# A nanobody against dephospho-CoA kinase, mutation by mutation

The starting design was a 113-residue nanobody set against the helices of dephospho-CoA kinase from Thiotrichales. All structures and binding effects described here were computed, and none was measured.

Target: MLIVGLTGGIGSGKSTAVDAFRVLGIPIIDADKIAKDMVEIGSKALDELAEHFGDDVLTQHGALDRQQLKSLIFKDESALQKVEDILHPRIKKEIEDQIAEATDTSDADYLIVDIPLLVEKNYQEMFDKIIVVDILPEQQIERVKQRDNLSTAQIENILKAQASREERIEHATHILDNSESPDFLQEQIISLHKNFLGLSRPQL

Starting nanobody: DVQLVESGGGLVQPGGSLRLSCAASESNFSDHNMAWYRQGPGEQRELVAVIFSNGIIYYADSVKGRFTISRDNAKNMVYLLMSNLRPEDTAVYYCNRGRDGPWGQGTQVTVSS

The predicted pose of the binder on its target:
């Protein structure tokens, strides 16, 4: 089974590409869901966060207070590093475990890991192929403004926290160009799907 | 919350035709990609055809040229017109938006001489 990472910046149309691969019958591993589940009430990761940072990191109901955690790590590299040391190994292990489970239980020719922070967290080595969903920067800004009702300043802050467009493209084995029409995106996805089916199947 | 109801299956001779229907119960149906899948005896579920929300169509190689997928967004319907049916097309046919479910009961198609 071919192991494929899928990433893209804010407003790139990554979710549209994921939905297309899903309807083509491809297994999708959702790294954002894994990260959210990792810090649920009762998890070891949440317990370690509370041990280190105190009960201030928890809501009154014992869940992770994400706003408080953001405040605690804001401009504090030591606190950020501690959060990463607690979370990153567990998230990575769970992604690897889900890849292994899908490989054992599915006859699919490839699977996709939907992982927005692929480049930022250096997950590149996990994948045989890396798809980047890409758009022109001006279109990216327009889409986020219209769709998410964000200001230019808010968008710029998000972009500064993400890998640059050039960094994502540098790590890509395949690019899905979403700067044209929706039809062009879907045609590229169909073409890529056929390519991956040919790579995974025994040659006659 | 999406309910998908397949119908139109049956017993047919090789070379025959059937039309399958899929009724979807969601109000935003036109925004979704839809597909037909099938599962033969002792086999895993496989993709048959996709119709994307923008109208682009993809067929698995095994059915290309014989099957036609279509949709009616006003009626929340997806169709599969199957022509020149073969014994290997015998399966339970399902419509869905992806492999993860929920799945309906499907509709049985049996192609036998």
């Amino acid at each position: 089974m071919l192991i494929v990472g899928l990433t893209g910046g804010i407003g790139s149309g990554k979710s549209t590409a994921v939905d297309a691969f899903r309807v083509l019958g491809i297994p999708i591993i959702d790294a954002d869901k894994i990260a959210k589940d990792m810090v649920e009430i009762g998890s070891k990761a949440l317990d370690e966060l509370a041990e280190h940072f105190g009960d201030d990191v928890l809501t009154q109901h014992g869940a992770l207070d994400r706003q408080q955690l953001k405040s605690l790590i804001f401009k504090d590299e030591s606190a950020l590093q501690k959060v990463e040391d607690i979370l990153h190994p567990r998230i990575k292990k769970e992604i690897e475990d889900q890849i292994a489970e899908a490989t054992d239980t599915s006859d699919a020719d490839y699977l996709i890991v939907d992982i927005p922070l692929l480049v930022e967290k250096n997950y590149q080595e996990m994948f045989d192929k890396i798809i980047v969903v890409d758009i022109l920067p001006e279109q990216q800004i327009e889409r986020v403004k219209q769709r998410d009702n964000l200001s230019t300043a808010q968008i710029e802050n998000i972009l500064k926290a993400q890998a640059s467009r050039e960094e994502r493209i540098e790590h890509a084995t395949h690019i899905l160009d979403n700067s044209e029409s929706p039809d062009f995106l879907q045609e590229q996805i169909i073409s890529l799907h056929k390519n991956f089916l040919g790579l995974s199947r025994p040659q006659l | 919350d999406v309910q998908l109801v397949e119908s139109g299956g049956g017993l047919v001779q090789p070379g025959g035709s059937l039309r399958l229907s899929c009724a979807a119960s969601e109000s935003n149906f036109s925004d979704h990609n839809m597909a037909w899948y099938r599962q033969g005896p002792g086999e895993q579920r496989e993709l048959v055809a996709v119709i994307f929300s923008n109208g682009i169509i993809y067929y698995a190689d095994s059915v290309k040229g014989r099957f036609t997928i279509s949709r009616d967004n006003a009626k929340n319907m997806v169709y599969l017109l199957m022509s020149n049916l073969r014994p290997e097309d015998t399966a339970v046919y399902y419509c869905n938006r992806g492999r993860d479910g929920p799945w309906g009961q499907g509709t049985q198609v049996t192609v036998s001489s």

Numbering is sequential along each chain and follows no antibody scheme. The nanobody's Asn33, Leu47, Val50, Phe52 and Tyr58 covered a largely hydrophobic patch around the target's Val23, Leu24 and Ile190. Hydrogen bonds ran from the nanobody's Tyr37 to the Val23 backbone, from Gln44 to the Asp107 backbone and from Asn54 to Asp183. In CDR3, Arg99 reached the target's loops.

A script chose the mutations, applying each to the working design, the best one so far.

## Round 1: p.Arg99Lys

With p.Arg99Lys in CDR3, the modelled interaction got weaker. Arginine had hydrogen-bonded to the target's Ser106 and Gly25 backbone while lying against Gly25 and Pro27. The lysine variant could not be placed reliably, suggesting that positive charge alone did not reproduce that fit.

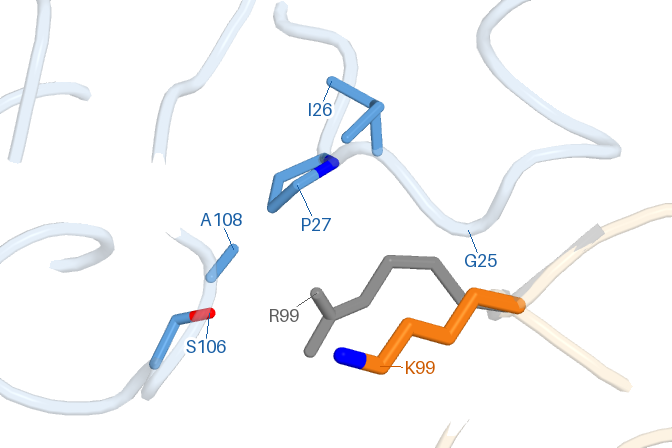
The p.Arg99Lys site near target Gly25, Pro27 and Ser106, with the old side chain gray, the new one orange and target residues blue. Dashes in these pictures mark polar contacts in a single prediction; the text counts only contacts that most of the models share.

## Round 2: p.Tyr58Leu

The modelled interface deteriorated sharply with p.Tyr58Leu in CDR2. Tyrosine had spanned the target's Leu24, Ile190, His193 and Lys194, whereas the variant had no dependable binding position. Leucine probably lacked the reach and flat face to cover this surface.

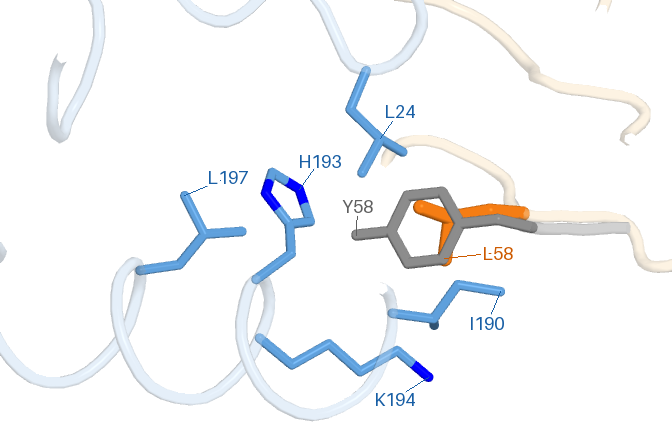
The p.Tyr58Leu substitution beside target Leu24, Ile190, His193 and Lys194.

## Round 3: p.Arg97Phe

Introducing p.Arg97Phe into CDR3 made the modelled interaction weaker. Arginine had only grazed the target's Arg22 and Val23, yet the variant's placement became uncertain. Such light contacts do not explain the loss.

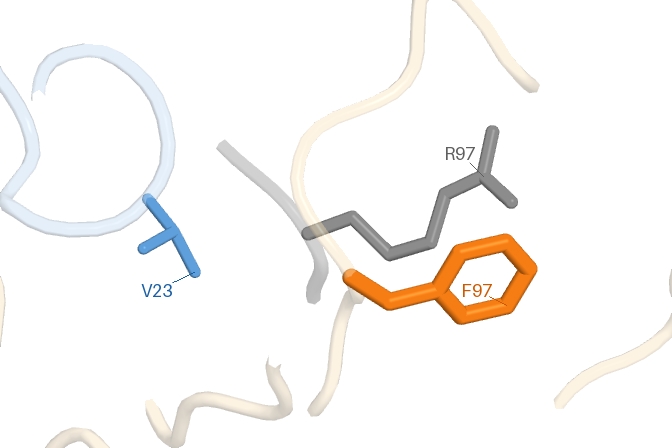
A close-up of p.Arg97Phe with target Val23.

## Round 4: p.Arg99Pro

With p.Arg99Pro, the modelled interface improved, and the mutation joined the working design. Arginine's hydrogen bonds to the target's Gly25 and Ser106 gave way to proline resting against Arg22 and Gly25. Proline restricts the backbone and may have steadied CDR3 enough to outweigh the lost bonds, something flexible lysine could not offer.

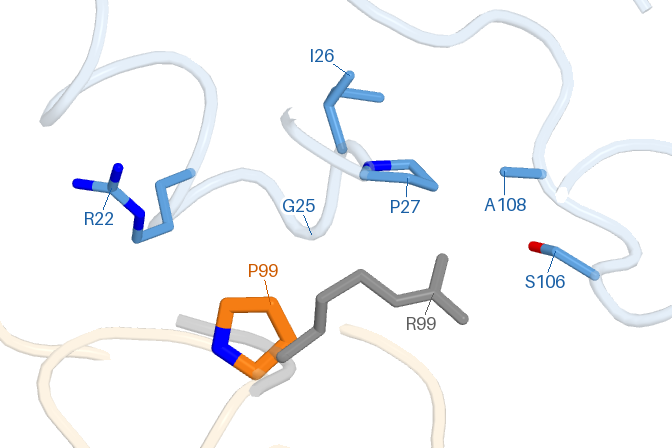
Position 99 in p.Arg99Pro, near target Arg22, Gly25, Pro27 and Ser106.

## Round 5: p.Asn33Met

The CDR1 mutation p.Asn33Met left the modelled interaction much weaker. Asparagine had sat against the target's Val23, and with methionine no convincing arrangement emerged. Although methionine suits a hydrophobic neighbour chemically, it may have been too long for this space.

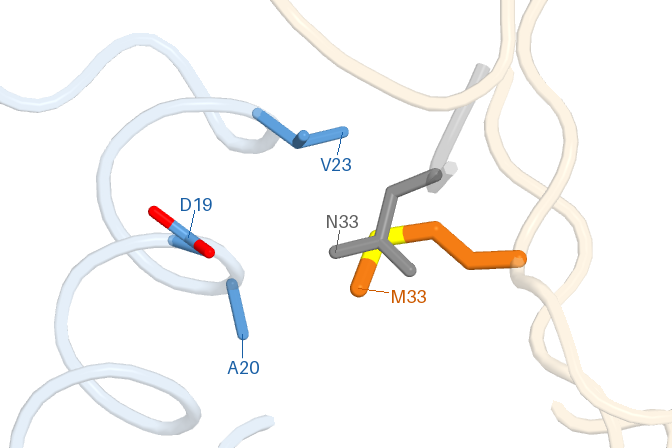
The p.Asn33Met substitution beside target Asp19, Ala20 and Val23.

## Round 6: p.Tyr58Leu

Tried again with Pro99 present, p.Tyr58Leu made the modelled interface deteriorate severely. Without tyrosine's span from target Leu24 to Lys194, the nanobody again had no reliable position. The altered CDR3 apparently could not compensate.

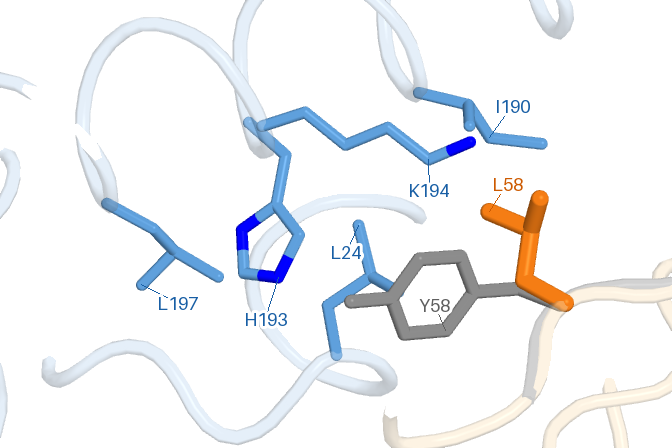
The p.Tyr58Leu variant laid onto the earlier design's pose, near target Leu24, Ile190, His193 and Lys194.

## Round 7: p.Asp100Arg

After p.Asp100Arg in CDR3, the modelled interaction got far weaker. Aspartate had made only glancing contact with the target's Arg22, and the variant could not be positioned with confidence. Reversing the charge plausibly turned attraction to Arg22 into repulsion.

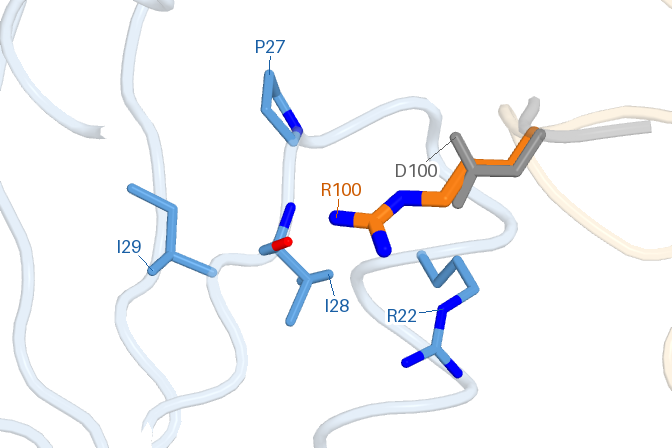
The p.Asp100Arg variant overlaid on the earlier pose, with target Arg22, Pro27, Ile28 and Ile29.

## Round 8: p.Tyr58Ile

A steep deterioration of the modelled interface followed p.Tyr58Ile. Tyrosine's contacts with the target's Leu24, Ile190, His193 and Lys194 gave way to an uncertain arrangement. As with leucine, a shorter hydrophobic side chain seemed unable to substitute for the ring and its hydroxyl.

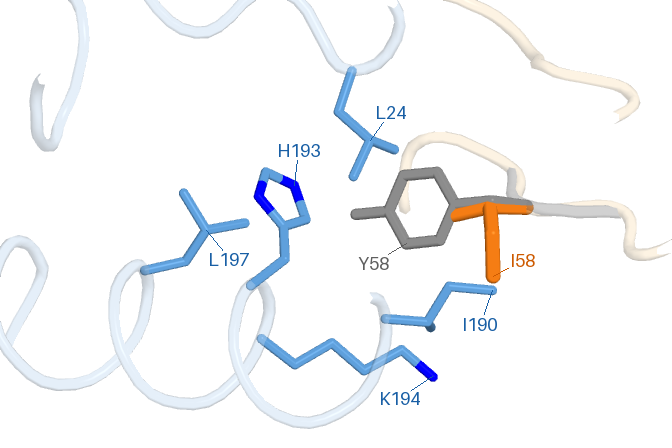
The p.Tyr58Ile variant superimposed on the earlier pose, beside target Leu24, Ile190, His193 and Lys194.

## Round 9: p.Ile57Thr

The modelled interaction got stronger with p.Ile57Thr in CDR2, which was carried forward alongside Pro99. Both residues merely brushed the target's Ile190, so the contacts do not account for the gain. Threonine keeps isoleucine's branched shape while adding polarity, which might suit a position at the margin of the interface.

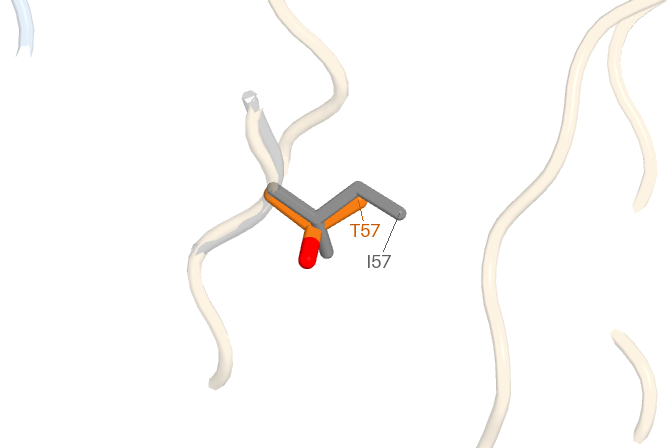
The p.Ile57Thr site, with no target residue close enough to draw.

## Round 10: p.Asp31Asn

The CDR1 mutation p.Asp31Asn left the modelled interface essentially unchanged and was not kept. Neither residue made consistent contact with the target, so removing this charge probably had little to act on.

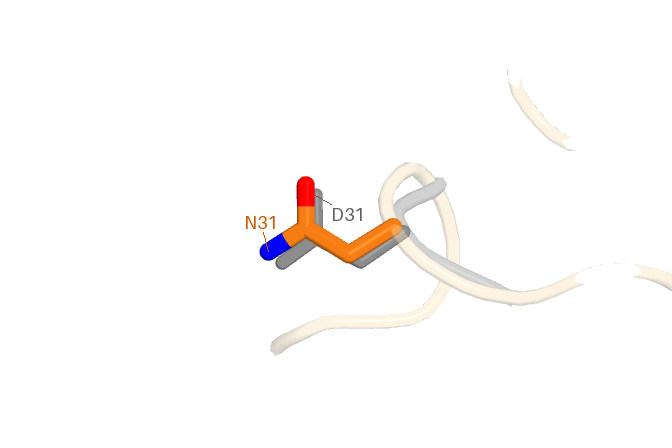
A close-up of p.Asp31Asn, with no target residue near enough to appear.

## Round 11: p.Phe52Tyr

With p.Phe52Tyr in CDR2, the modelled interaction became much weaker. Phenylalanine had nestled among the target's Ala20, Val23, Leu24, Gln186 and Ile190, but the tyrosine variant found no trustworthy position. This mostly nonpolar pocket may have offered neither room nor a partner for the added hydroxyl.

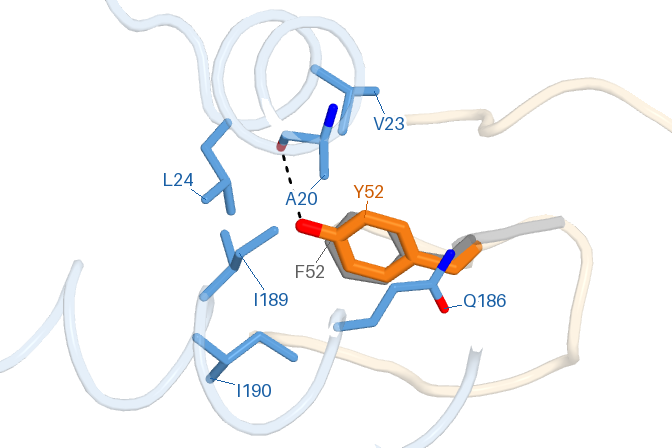
The p.Phe52Tyr substitution among target Ala20, Val23, Leu24, Gln186 and Ile190.

## Round 12: p.Ile56Asp

The modelled interface deteriorated greatly under p.Ile56Asp in CDR2. Isoleucine had leaned on the target's Asp183, while the variant's placement was unresolved. A carboxylate here would probably be repelled by Asp183 and nearby Glu187.

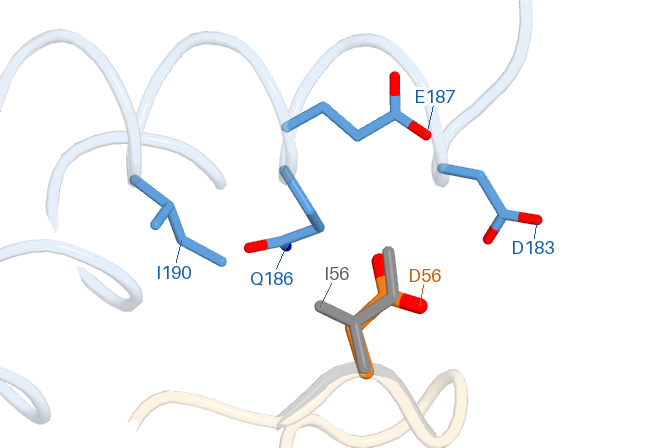
The p.Ile56Asp site beside target Asp183, Gln186, Glu187 and Ile190.

## Round 13: p.Asn54Asp

Making p.Asn54Asp, also in CDR2, weakened the modelled interaction drastically. Asparagine had hydrogen-bonded to the target's Asp183, and the variant lacked a credible binding arrangement. Aspartate is nearly the same size, so the likely cause was replacing a hydrogen-bond donor with a negative charge facing another.

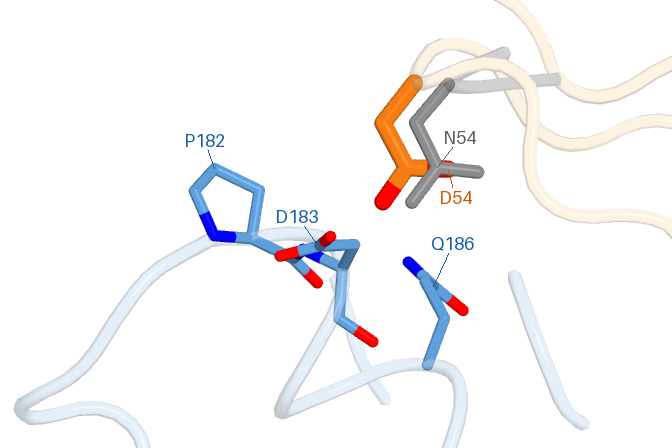
A close-up of p.Asn54Asp with target Pro182, Asp183 and Gln186.

## Round 14: p.Phe52Trp

For p.Phe52Trp, the modelled interface deteriorated heavily. Phenylalanine had fitted between the target's helices, against Val23, Leu24 and Ile190, whereas the tryptophan variant could not be reliably seated. The double ring was probably too bulky.

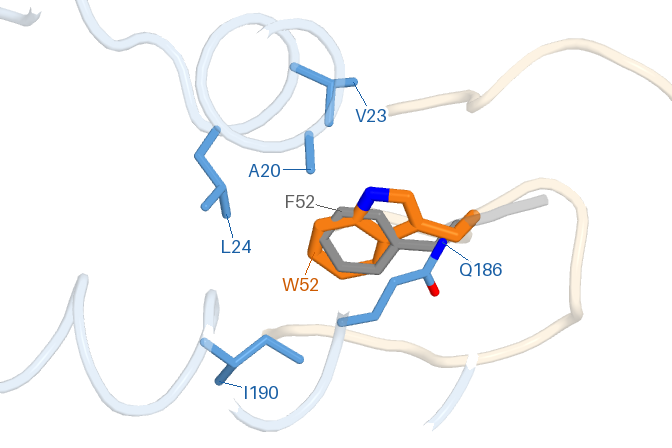
The p.Phe52Trp substitution amid target Ala20, Val23, Leu24, Gln186 and Ile190.

## Round 15: p.Phe52His

The modelled interaction was far weaker with p.Phe52His. Losing phenylalanine from the pocket around target Val23, Leu24 and Ile190 again left the placement in doubt. Histidine is smaller and more polar, so taken with tyrosine and tryptophan, it suggested that the pocket selects for both size and nonpolar character.

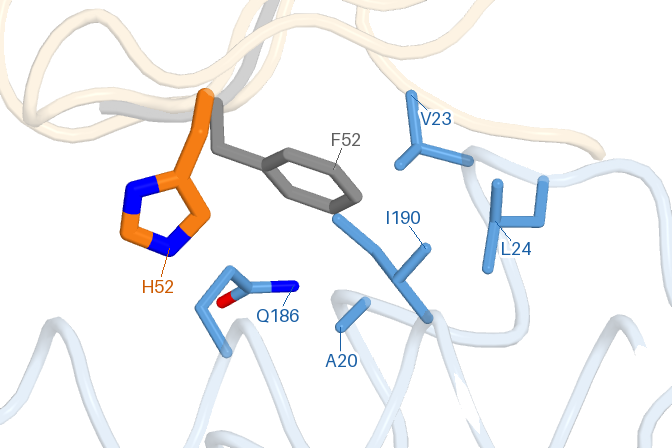
The p.Phe52His variant laid over the earlier pose, among target Ala20, Val23, Leu24, Gln186 and Ile190.

## Round 16: p.Gly101Tyr

Adding p.Gly101Tyr to CDR3 improved the modelled interface, and it joined Thr57 and Pro99 in the working design. Glycine had made no lasting target contact, while tyrosine lay against the target's Arg22. An aromatic ring can pair favorably with arginine's flat, charged end, which may explain the gain.

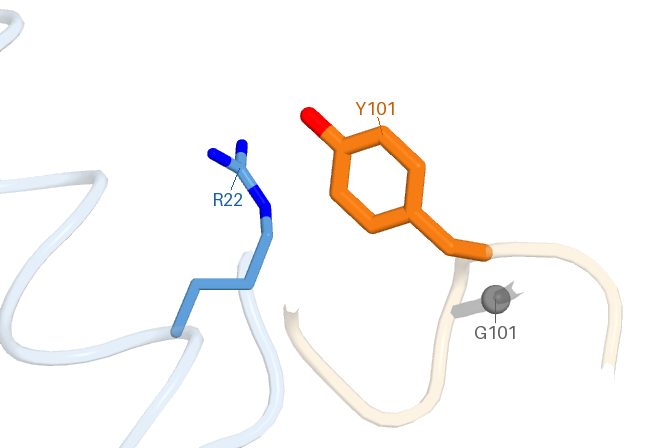
The p.Gly101Tyr substitution next to target Arg22.

## Round 17: p.Tyr58Trp

With p.Tyr58Trp, the modelled interaction got much weaker. Tryptophan kept tyrosine's contacts with the target's Leu24 and Ile190 but lost His193 and Lys194, and the nanobody's Val50 also lost touch with Leu24. The wider ring apparently disturbed the local fit, so aromatic character alone was not enough.

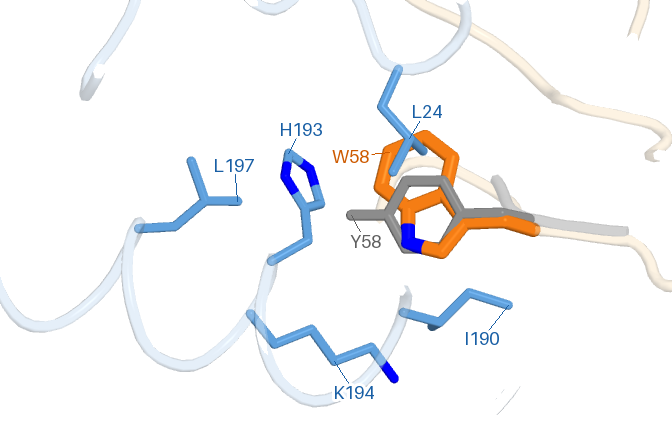
Position 58 in p.Tyr58Trp, near target Leu24, Ile190, His193 and Lys194.

## Round 18: p.Val50Phe

The CDR2 mutation p.Val50Phe caused a large deterioration in the modelled interface. Valine had tucked against the target's Val23 and Leu24, and the variant had no well-defined position. A phenyl ring probably overfilled this space.

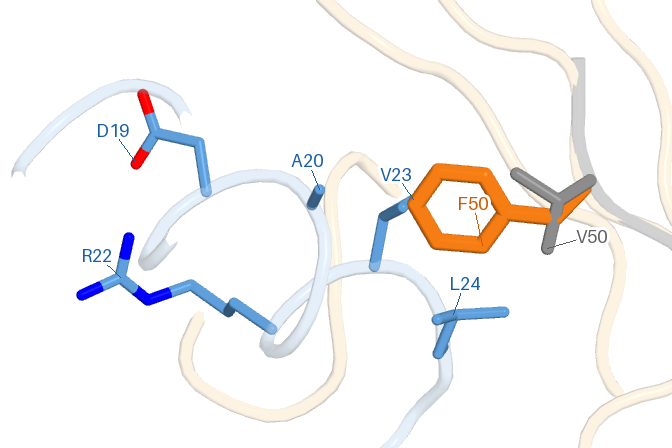
The p.Val50Phe variant overlaid on the earlier pose, with target Ala20, Val23 and Leu24.

## The final design

The best design carried p.Ile57Thr + p.Arg99Pro + p.Gly101Tyr. Its modelled interaction was much stronger than at the start, and its interface was confidently predicted.

Final nanobody: DVQLVESGGGLVQPGGSLRLSCAASESNFSDHNMAWYRQGPGEQRELVAVIFSNGITYYADSVKGRFTISRDNAKNMVYLLMSNLRPEDTAVYYCNRGPDYPWGQGTQVTVSS

The hydrophobic core contacts persisted, while CDR3 now gathered around the target's Arg22 and Gly25. Pro99 rested on Gly25, Tyr101 lay against Arg22, and the unmutated Asp100 formed a salt bridge with that same arginine.

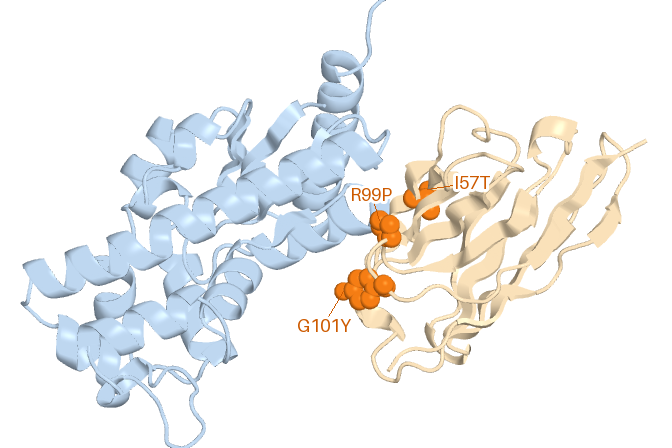
The final complex, with the target pale blue, the nanobody pale orange and side chains that differ from the start as orange spheres.

## What this target wants

The predictions favor a closely fitted cover for the target's Val23, Leu24 and Ile190. On the nanobody, that means phenylalanine at 52, tyrosine at 58 reaching to target His193 and Lys194, and compact residues such as Val50 and Asn33. Every replacement tried at these positions weakened the modelled interaction, so extra bulk, added polarity at 52 and shorter aliphatic side chains at 58 are best avoided.

Around that core, the predictions favor complementary chemistry. Near the target's Asp183, they prefer a neutral hydrogen-bond donor at nanobody position 54 and isoleucine at 56, with no negative charge at either. Around the target's Arg22 and Gly25, they favor proline at 99, aspartate rather than arginine at 100, and tyrosine at 101. Threonine at 57 and arginine at 97 are also preferred, though their light contacts do not show why.